# Helix Mutations in a Minibinder Against the Ribosome Maturation Factor RimM

The most distinctive residue of the site was a tryptophan, carried on a loop near the end of the target chain. It lay beside a phenylalanine and several acidic residues, so that greasy and negatively charged surface sat side by side. The target was the ribosome maturation factor RimM from a Xanthomonadales bacterium, possibly a single domain of it. The binder was a 77-residue helical minibinder. Structures and outcomes alike were computed, not measured: every verdict on binding below rests on a predicted interface.

Target sequence: MSESSATADTRWVALGRLGKTHGLAGWMWIRSDCDPADAIFQYQPLRARQGKQCMDVIWEQSQIHAKGMIAKISGIDSPEQAKLWTSAVLEIPRDALPDAGEDSWYWADLQGLRVIGVDGFDFGKIDHLFDTGGGTIMAVRRGGKERLVPFILDQVVKQVNIAEGLITVDWDPDF

Starting binder sequence: GKMSEEEFEREKKEMLERLENAGVDERLWEKIKREFFIAVMSFLSQLPYEEMKEYMRKIREFIKEVKKRLKEEEKRQ

Folding the sequences together gives this model.
Amino acid sequence: MSESSATADTRWVALGRLGKTHGLAGWMWIRSDCDPADAIFQYQPLRARQGKQCMDVIWEQSQIHAKGMIAKISGIDSPEQAKLWTSAVLEIPRDALPDAGEDSWYWADLQGLRVIGVDGFDFGKIDHLFDTGGGTIMAVRRGGKERLVPFILDQVVKQVNIAEGLITVDWDPDF
Amino acid sequence: GKMSEEEFEREKKEMLERLENAGVDERLWEKIKREFFIAVMSFLSQLPYEEMKEYMRKIREFIKEVKKRLKEEEKRQ
Repeated sequence: MSESSATADTRWVALGRLGKTHGLAGWMWIRSDCDPADAIFQYQPLRARQGKQCMDVIWEQSQIHAKGMIAKISGIDSPEQAKLWTSAVLEIPRDALPDAGEDSWYWADLQGLRVIGVDGFDFGKIDHLFDTGGGTIMAVRRGGKERLVPFILDQVVKQVNIAEGLITVDWDPDF
Repeated sequence: GKMSEEEFEREKKEMLERLENAGVDERLWEKIKREFFIAVMSFLSQLPYEEMKEYMRKIREFIKEVKKRLKEEEKRQ
């Protein structure tokens, strides 16, 4: 038996949420965090999770409108069935996501990385990321202290090493 | 440049107005400060690195001054 086939903890990445029911046949509005938004219909394996309950999501059909998207999930054939899943999180195992591409990273891969200054200062770990319209900011925490570090490749972020769990930044820790 | 300076001055004014309207406690101060930083970074992150660093120095000086004014206002109460 190959050692590489051993099961490890699965990390799930949220891609969107199930919305309100639409019509009488079990269709639901889809809130997508994907870019483009309809890419959510291409990812598998996909599950819906709400509290303690989960189901596999297999798309039967989808329709894309100017105001949003609706889709039909296999096995959800009535408004009563669909209503049980409104607001459920749509998730995929991290290892099922395609590569992000050159000089690009999923936020899920950046969360938890250790942030070290070029001078060796330990900023802590990335708690979360968010967009300001002008760019992405890393919220980095060490103990009870939070530091905001802009994710500006080459200027601030000098190296991203996912395998070693490390990001190197040129940033003033006293800010 | 000049546009970035105008935006920076606008955000400073907005921060001061929010602080004047609040009976400022420590948690509200931290929230307003964080939101100010986020707002200025929406345009500062577009600047050459050396120029952005100069604005970071200005932000530190501004925050120190605001904190000093708040302490003085508390003593007047």

The tryptophan is W171 of the target, and its phenylalanine neighbor is F175. In the starting model, helix 2 of the binder placed F37, I38 and M41 on hydrophobic target residues, among them F130, I137, L148 and P150, while R34 formed a salt bridge with E146. Helix 3 supplied Y49, M52, M56, I59 and R60, which faced the loops holding I152, Q155, W171 and F175. Each step below was compared with the parent sequence, meaning the best design up to that point.

## Step 1: I38->N + L47->V

I38, on helix 2 of the binder, sat against F130 of the target. L47, in the loop after that helix, only grazed Q155. With I38->N + L47->V in place, the binder was predicted to underperform the parent sequence, which was kept. The variant could not be placed reliably, so its new contacts are unknown. Asparagine is polar and would be expected to suit the phenylalanine less well than isoleucine, but the two mutations were not separated.

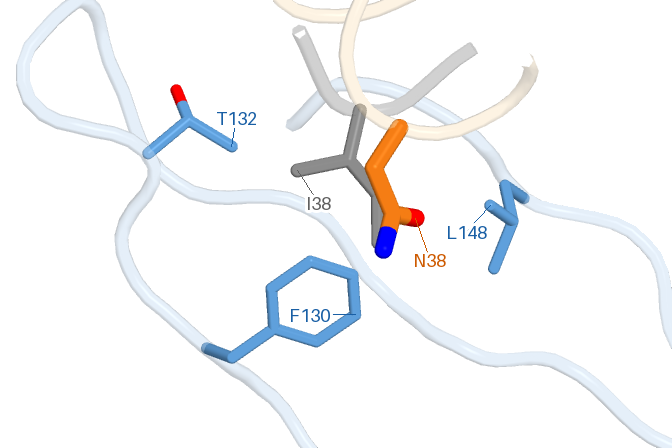
Close-up of I38->N laid onto the pose of the earlier design, near F130, T132 and L148 of the target, with the old side chain in gray, the new one in orange and target residues in blue. Only one of the repeated predictions is pictured each time, with dashes for its possible hydrogen bonds; a bond that most other predictions lack is treated as absent in the text.

## Step 2: R57->K

R57, on helix 3 of the binder, had no lasting contact with the target. R57->K on the target: a probable wash, according to the predictions, and the parent sequence was retained. The lysine made no lasting contact either. Both side chains are long and positively charged, which probably explains why the exchange mattered so little.

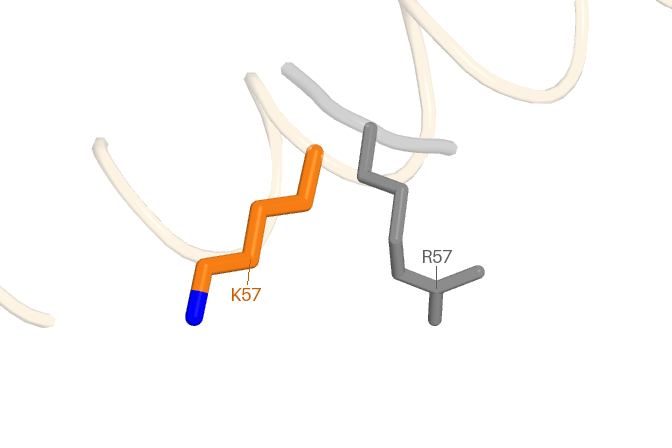
Close-up of R57->K on helix 3, where no target residue lies close enough to be drawn.

## Step 3: S42->R + I63->H

S42, on helix 2, lay against T132 of the target. I63, on helix 3, had no steady partner. The target was predicted to associate more readily with the S42->R + I63->H variant than with the parent sequence, and both mutations were carried forward. R42 still rested on T132, and H63 still lacked a steady contact. The listed contacts therefore do not explain the gain, nor do they show which mutation was responsible.

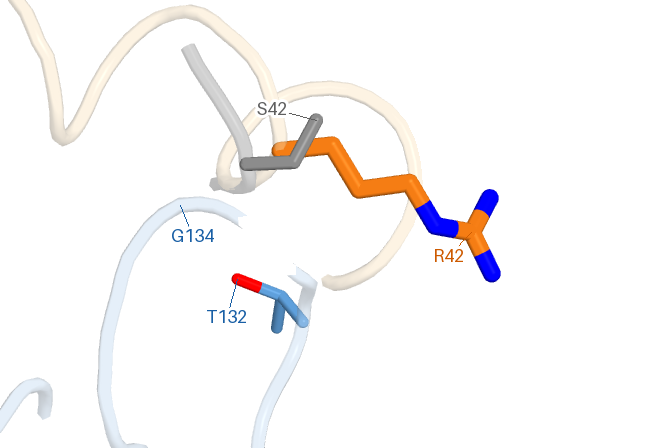
Close-up of S42->R beside T132 and G134 of the target.

## Step 4: I38->L

In the new parent sequence, I38 touched both F130 and L148 of the target. Modeling suggested that, upon I38->L, the binder lost affinity for the target, and isoleucine was kept. L38 reached the same two residues. Leucine is as greasy as isoleucine and differs only in where it branches, so the position may be sensitive to side-chain shape, although the contacts themselves do not show why.

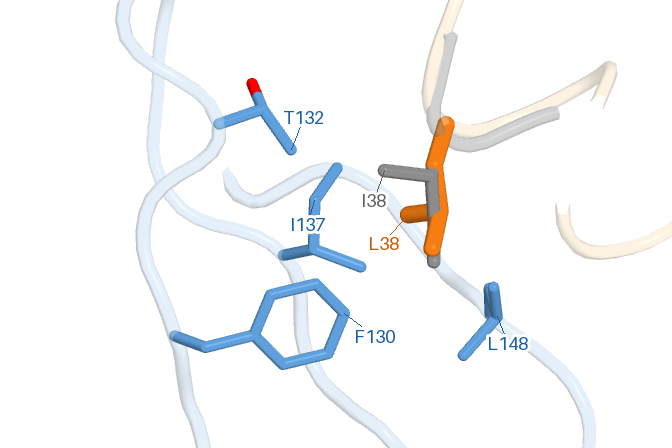
Close-up of I38->L near F130, T132, I137 and L148 of the target.

## Step 5: R42->N + M56->I

R42 lay against T132 of the target, while M56, on helix 3, covered W171 and F175. Once R42->N + M56->I was in the sequence, affinity was expected to be lower, and the parent sequence stood. N42 moved to G134, making a hydrogen bond to its backbone, and I56 kept both aromatic neighbors. Elsewhere, Y49 of the binder lost its contact with V156. The new hydrogen bond evidently did not offset the other effects in the prediction, but the contacts do not say which mutation did the harm.

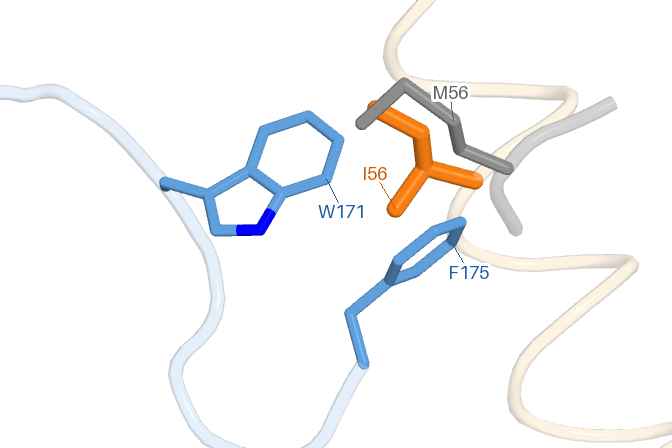
Close-up of M56->I beside W171 and F175 of the target.

## Step 6: F37->Y

F37, on helix 2, touched L148 and W171 of the target. With F37->Y in place, the binder was predicted to underperform the parent sequence, so phenylalanine stayed. Y37 kept L148 but exchanged W171 for F175, and Y49 again lost V156. Tyrosine adds a polar hydroxyl to a ring surrounded by mostly hydrophobic residues, which may account for the loss.

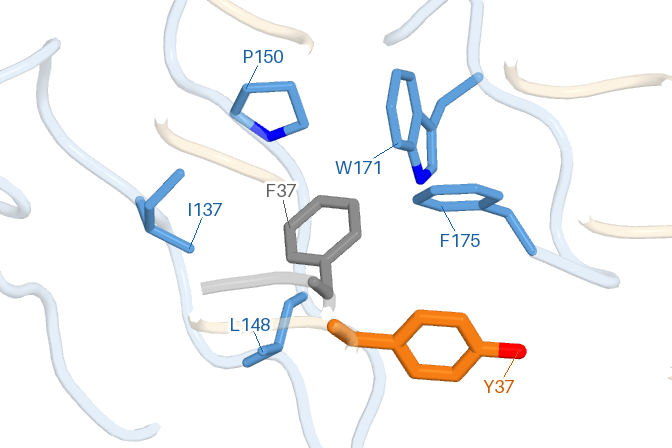
Close-up of F37->Y among I137, L148, P150, W171 and F175 of the target.

## Step 7: M52->R

M52, on helix 3, sat against I152 of the target. M52->R on the target: a probable impairment, according to the predictions, and methionine was kept. R52 did little more than brush Q155, and the whole binder shifted. R60 gained a salt bridge with D170 and hydrogen bonds to the backbones of Q155 and D170, but I38 lost F130 and L148, and S45 lost its hydrogen bond to the backbone of G134. A charged side chain was probably a poor replacement for a greasy one next to isoleucine.

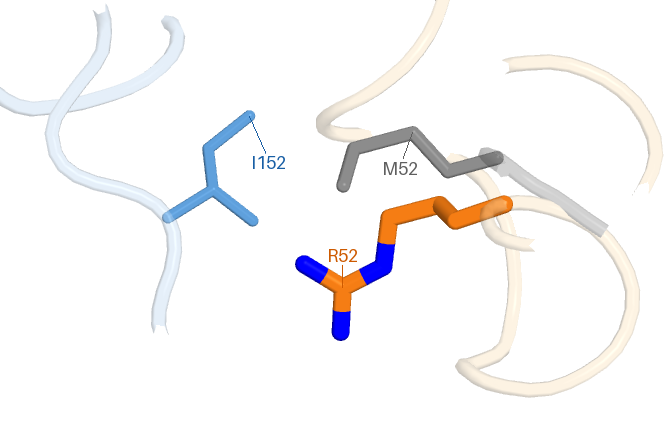
Close-up of M52->R near I152 of the target, with the old binder laid onto the new pose.

## Step 8: R34->W + S45->N

R34, on helix 2, formed a salt bridge with E146 of the target. S45, farther along the same helix, made a hydrogen bond to the backbone of G134. The target was predicted to associate far less readily with the R34->W + S45->N variant than with the parent sequence, which was retained. No reliable placement emerged, so the new contacts cannot be described. Tryptophan carries no positive charge to pair with E146, a likely part of the problem, though the share due to S45->N is unknown.

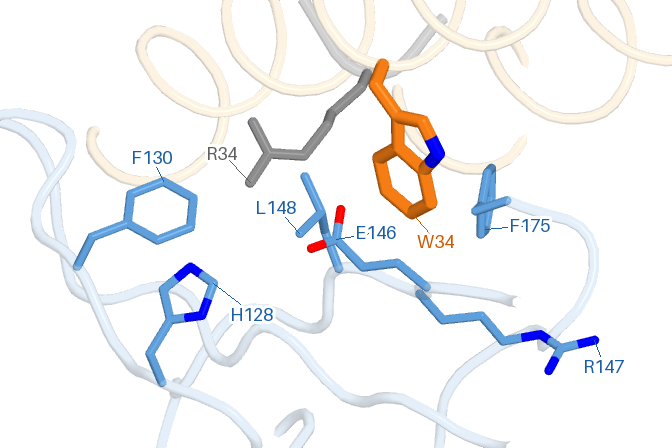
Close-up of R34->W laid onto the pose of the earlier design, near H128, F130, E146, R147, L148 and F175 of the target.

## Step 9: K67->R

K67, toward the end of helix 3, had no steady contact with the target. Modeling suggested that, upon K67->R, the binder gained affinity for the target, and the arginine was carried forward. R67 showed no steady contact at this stage either. The positive charge was unchanged, and the contacts offer no explanation for the gain.

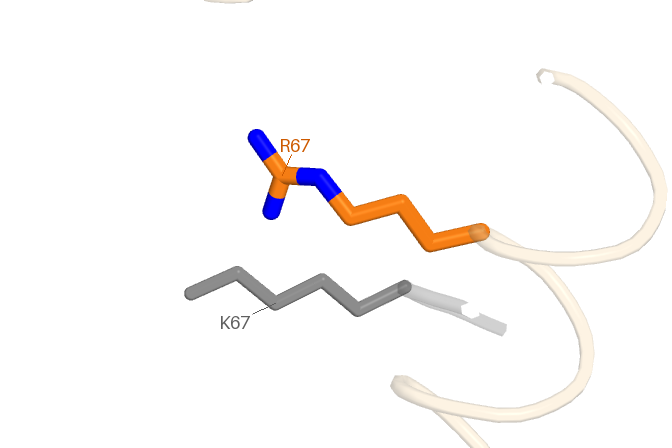
Close-up of K67->R on helix 3, where no target residue lies close enough to be drawn.

## Step 10: F37->W + R42->Y

In the updated parent sequence, F37 touched I137, L148 and W171 of the target, and R42 touched T132. Once F37->W + R42->Y was in the sequence, affinity was expected to be much lower, and neither mutation was kept. W37 retained none of the three earlier partners and met only F175. Y42 settled on G133, G134 and G135, with a hydrogen bond to the backbone of G134. S45 lost its own bond there, and M52 lost I152. Tryptophan may have been too bulky for the space that phenylalanine filled, but the two mutations cannot be told apart.

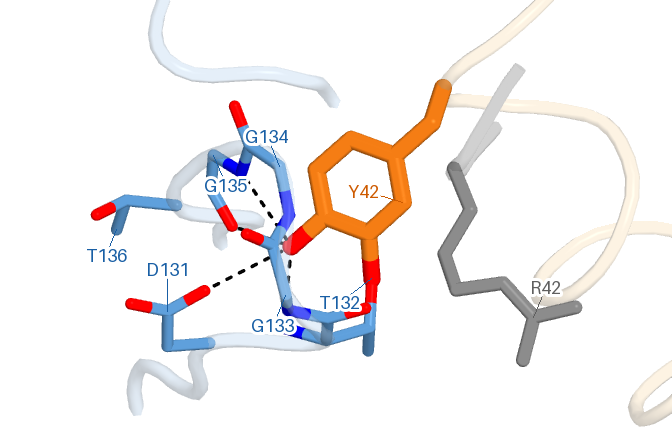
Close-up of R42->Y near D131, T132, G133, G134, G135 and T136 of the target.

## Step 11: R42->S + Y49->T

R42 again lay on T132 of the target. Y49, at the start of helix 3, covered Q155 and V156 and made a hydrogen bond to the backbone of D170. With R42->S + Y49->T in place, the binder was predicted to underperform the parent sequence, which stood. S42 only skimmed G133 and G134. T49 kept Q155, now with a hydrogen bond, but lost V156 and D170. F37 gained P150 and F175, while M52 lost I152. Threonine is much smaller than tyrosine and probably covered less of the loop, though S42 may have contributed.

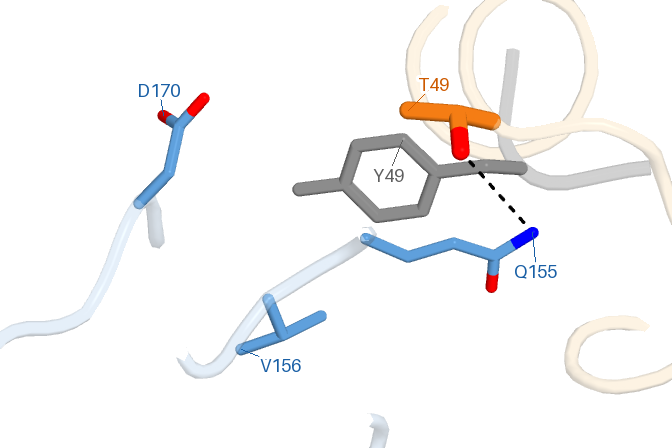
Close-up of Y49->T near Q155, V156 and D170 of the target.

## Step 12: Y49->E

The same Y49, with its contacts to Q155, V156 and the backbone of D170, was replaced alone. Y49->E on the target: a probable and large impairment, according to the predictions, and tyrosine was kept. E49 touched only Q155, and the binder shifted. R34 moved from E146 toward L148, I38 lost L148, and R60 lost D174. Negative charge near the acidic D170 was probably unfavorable.

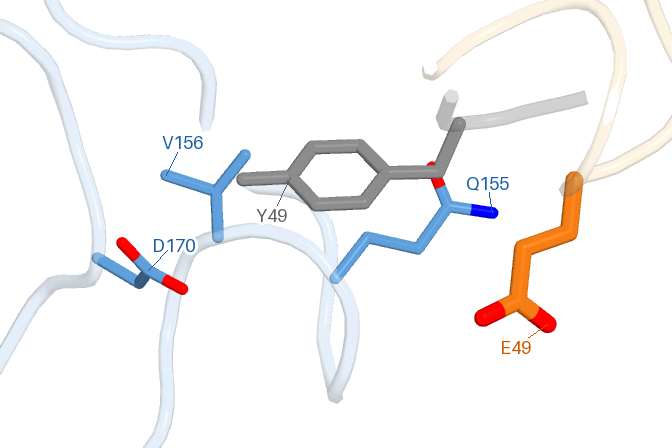
Close-up of Y49->E near Q155, V156 and D170 of the target.

## Step 13: R34->E

R34 was paired with E146 of the target through a salt bridge. The target was predicted to associate far less readily with the R34->E variant than with the parent sequence, so arginine remained. The variant had no dependable placement. The likely reason is simple: the mutation set a negative charge opposite another negative charge.

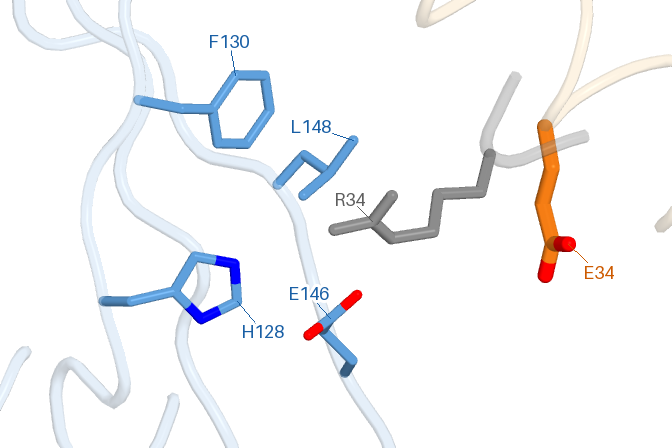
Close-up of R34->E near H128, F130, E146 and L148 of the target.

## Step 14: F37->Y

This mutation was tried again, now with R67 present. F37 touched I137, L148 and W171 of the target. Modeling suggested that, upon F37->Y, the binder lost much of its affinity for the target, and phenylalanine was kept. Y37 touched only F175. M41 gained W171 and I59 gained F175, but Y49 lost V156 and the backbone of D170, and R60 lost D174. As before, the added hydroxyl probably fitted poorly among hydrophobic residues.

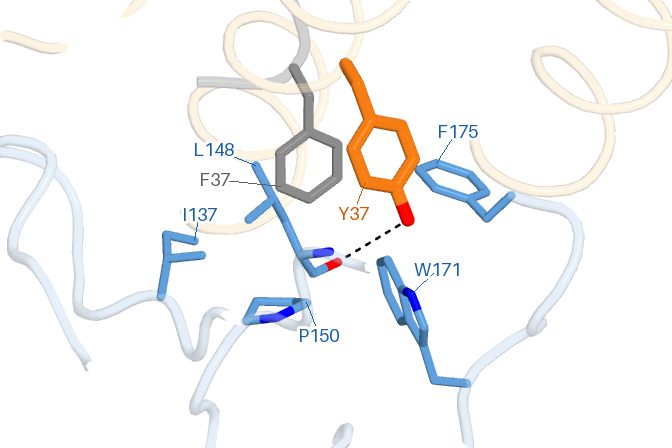
Close-up of F37->Y among I137, L148, P150, W171 and F175 of the target.

## Step 15: M52->V + M56->K

M52 sat on I152 of the target, and M56 on W171 and F175. Once M52->V + M56->K was in the sequence, affinity was expected to be much lower, and both methionines stayed. The variant could not be placed reliably. Lysine would bring charge to an aromatic, greasy spot, and valine is shorter than methionine; either could have hurt, and the step does not separate them.

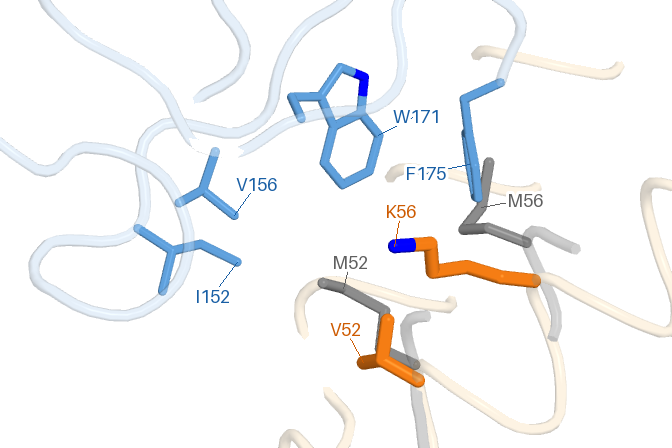
Close-up of M52->V + M56->K near I152, V156, W171 and F175 of the target.

## Step 16: K2->Y + F37->L + M56->L

K2, in the loop at the start of the binder, had no steady contact. F37 touched I137, L148 and W171 of the target, and M56 touched W171 and F175. With K2->Y + F37->L + M56->L in place, the binder was predicted to outbind the parent sequence, and all three mutations were carried forward. The pose shifted. L37 kept its partners and added P150, L56 moved to Q155, and Y2 found no steady contact. I38 and M41 gained T132, whereas R34 exchanged E146 for L148 and S45 lost its hydrogen bond at G134. Leucine kept position 37 hydrophobic, which may have helped, but the gain belongs to the set.

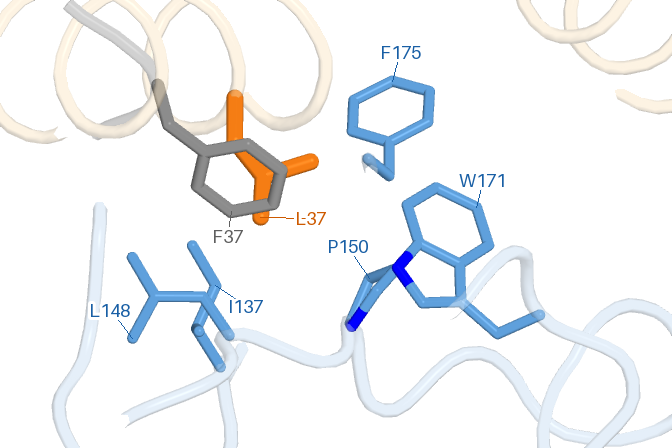
Close-up of F37->L among I137, L148, P150, W171 and F175 of the target.

## Step 17: M52->H

In this parent sequence, M52 touched I152 and Q155 of the target. M52->H on the target: a probable and large impairment, according to the predictions, and methionine was retained. H52 merely grazed Q155 and lost I152, while K33 gained F175. The more polar histidine was probably a poor partner for isoleucine.

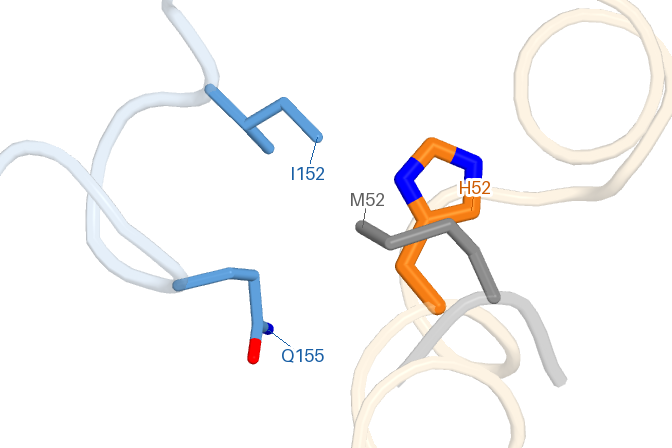
Close-up of M52->H near I152 and Q155 of the target.

## Step 18: S45->G + Q46->G

S45, near the end of helix 2, rested on G134 of the target, and its neighbor Q46 had no steady contact. The target was predicted to associate more readily with the S45->G + Q46->G variant than with the parent sequence, and both glycines were carried forward. G45 only just reached G134, and G46 touched nothing steadily. Y2 now lay on G134, while L37 lost P150. Y2 may have made up for the lost serine contact, but the contacts do not settle the cause.

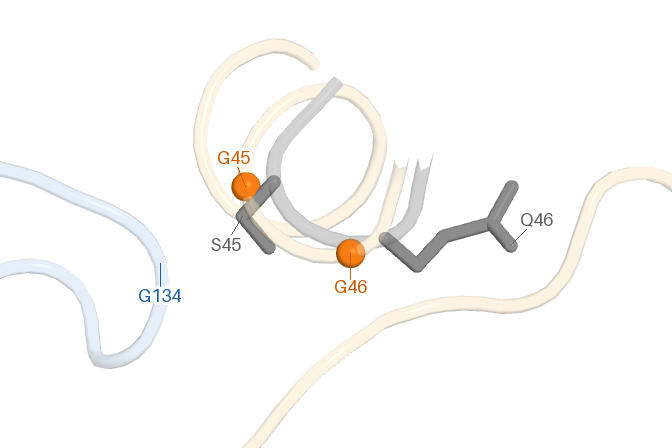
Close-up of S45->G + Q46->G near G134 of the target.

## The overall best design

The best design of the series carried K2->Y, F37->L, S42->R, S45->G, Q46->G, M56->L, I63->H and K67->R, and was predicted to bind far better than the starting sequence.

Best binder sequence: GYMSEEEFEREKKEMLERLENAGVDERLWEKIKREFLIAVMRFLGGLPYEEMKEYLRKIREFHKEVRKRLKEEEKRQ

In its model, R34 was again paired with E146 of the target, R60 formed a salt bridge with D170, and R67 now formed one with D174. H63 lay against F175.

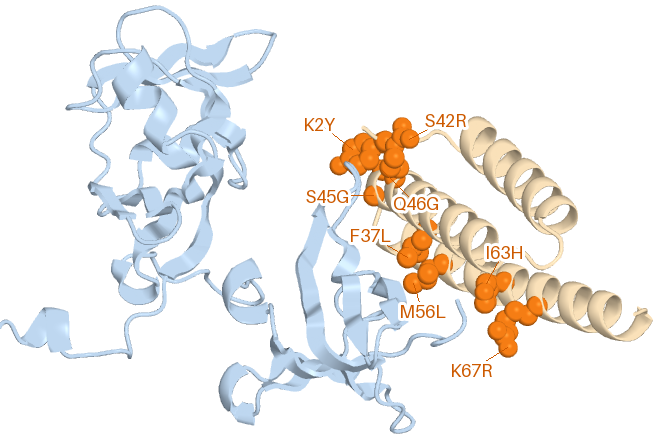
The whole complex, with the target in pale blue, the binder in pale orange and the side chains that differ from the start shown as orange spheres.

## What this target wants from a binder

The predictions favored a greasy center flanked by positive charge. At position 37, which faces I137, L148 and W171, they favored a hydrophobic side chain without a hydroxyl: tyrosine lost twice, tryptophan lost alongside another mutation, and leucine gained as part of a set. Position 38, near F130, favored isoleucine even over leucine. Position 52 favored methionine against I152; arginine and histidine each lost alone, and valine lost in company with a lysine at position 56. That neighboring position accepted leucine within a winning set, while isoleucine and lysine appeared only in losing pairs.

Arginine at position 34 was favored opposite E146, and an acid there was strongly disfavored. At position 49, tyrosine was favored near Q155 and D170, with glutamate a clear liability. Arginine at 42 belonged to a winning pair, and its three replacements all lost, though always in company. Arginine at 67 gained alone, for reasons its contacts did not show at the time. Glycines at 45 and 46 were favored only as a pair.

What the predictions disfavored most clearly was acid facing the target's acidic residues, and polar or charged groups set into its hydrophobic patches.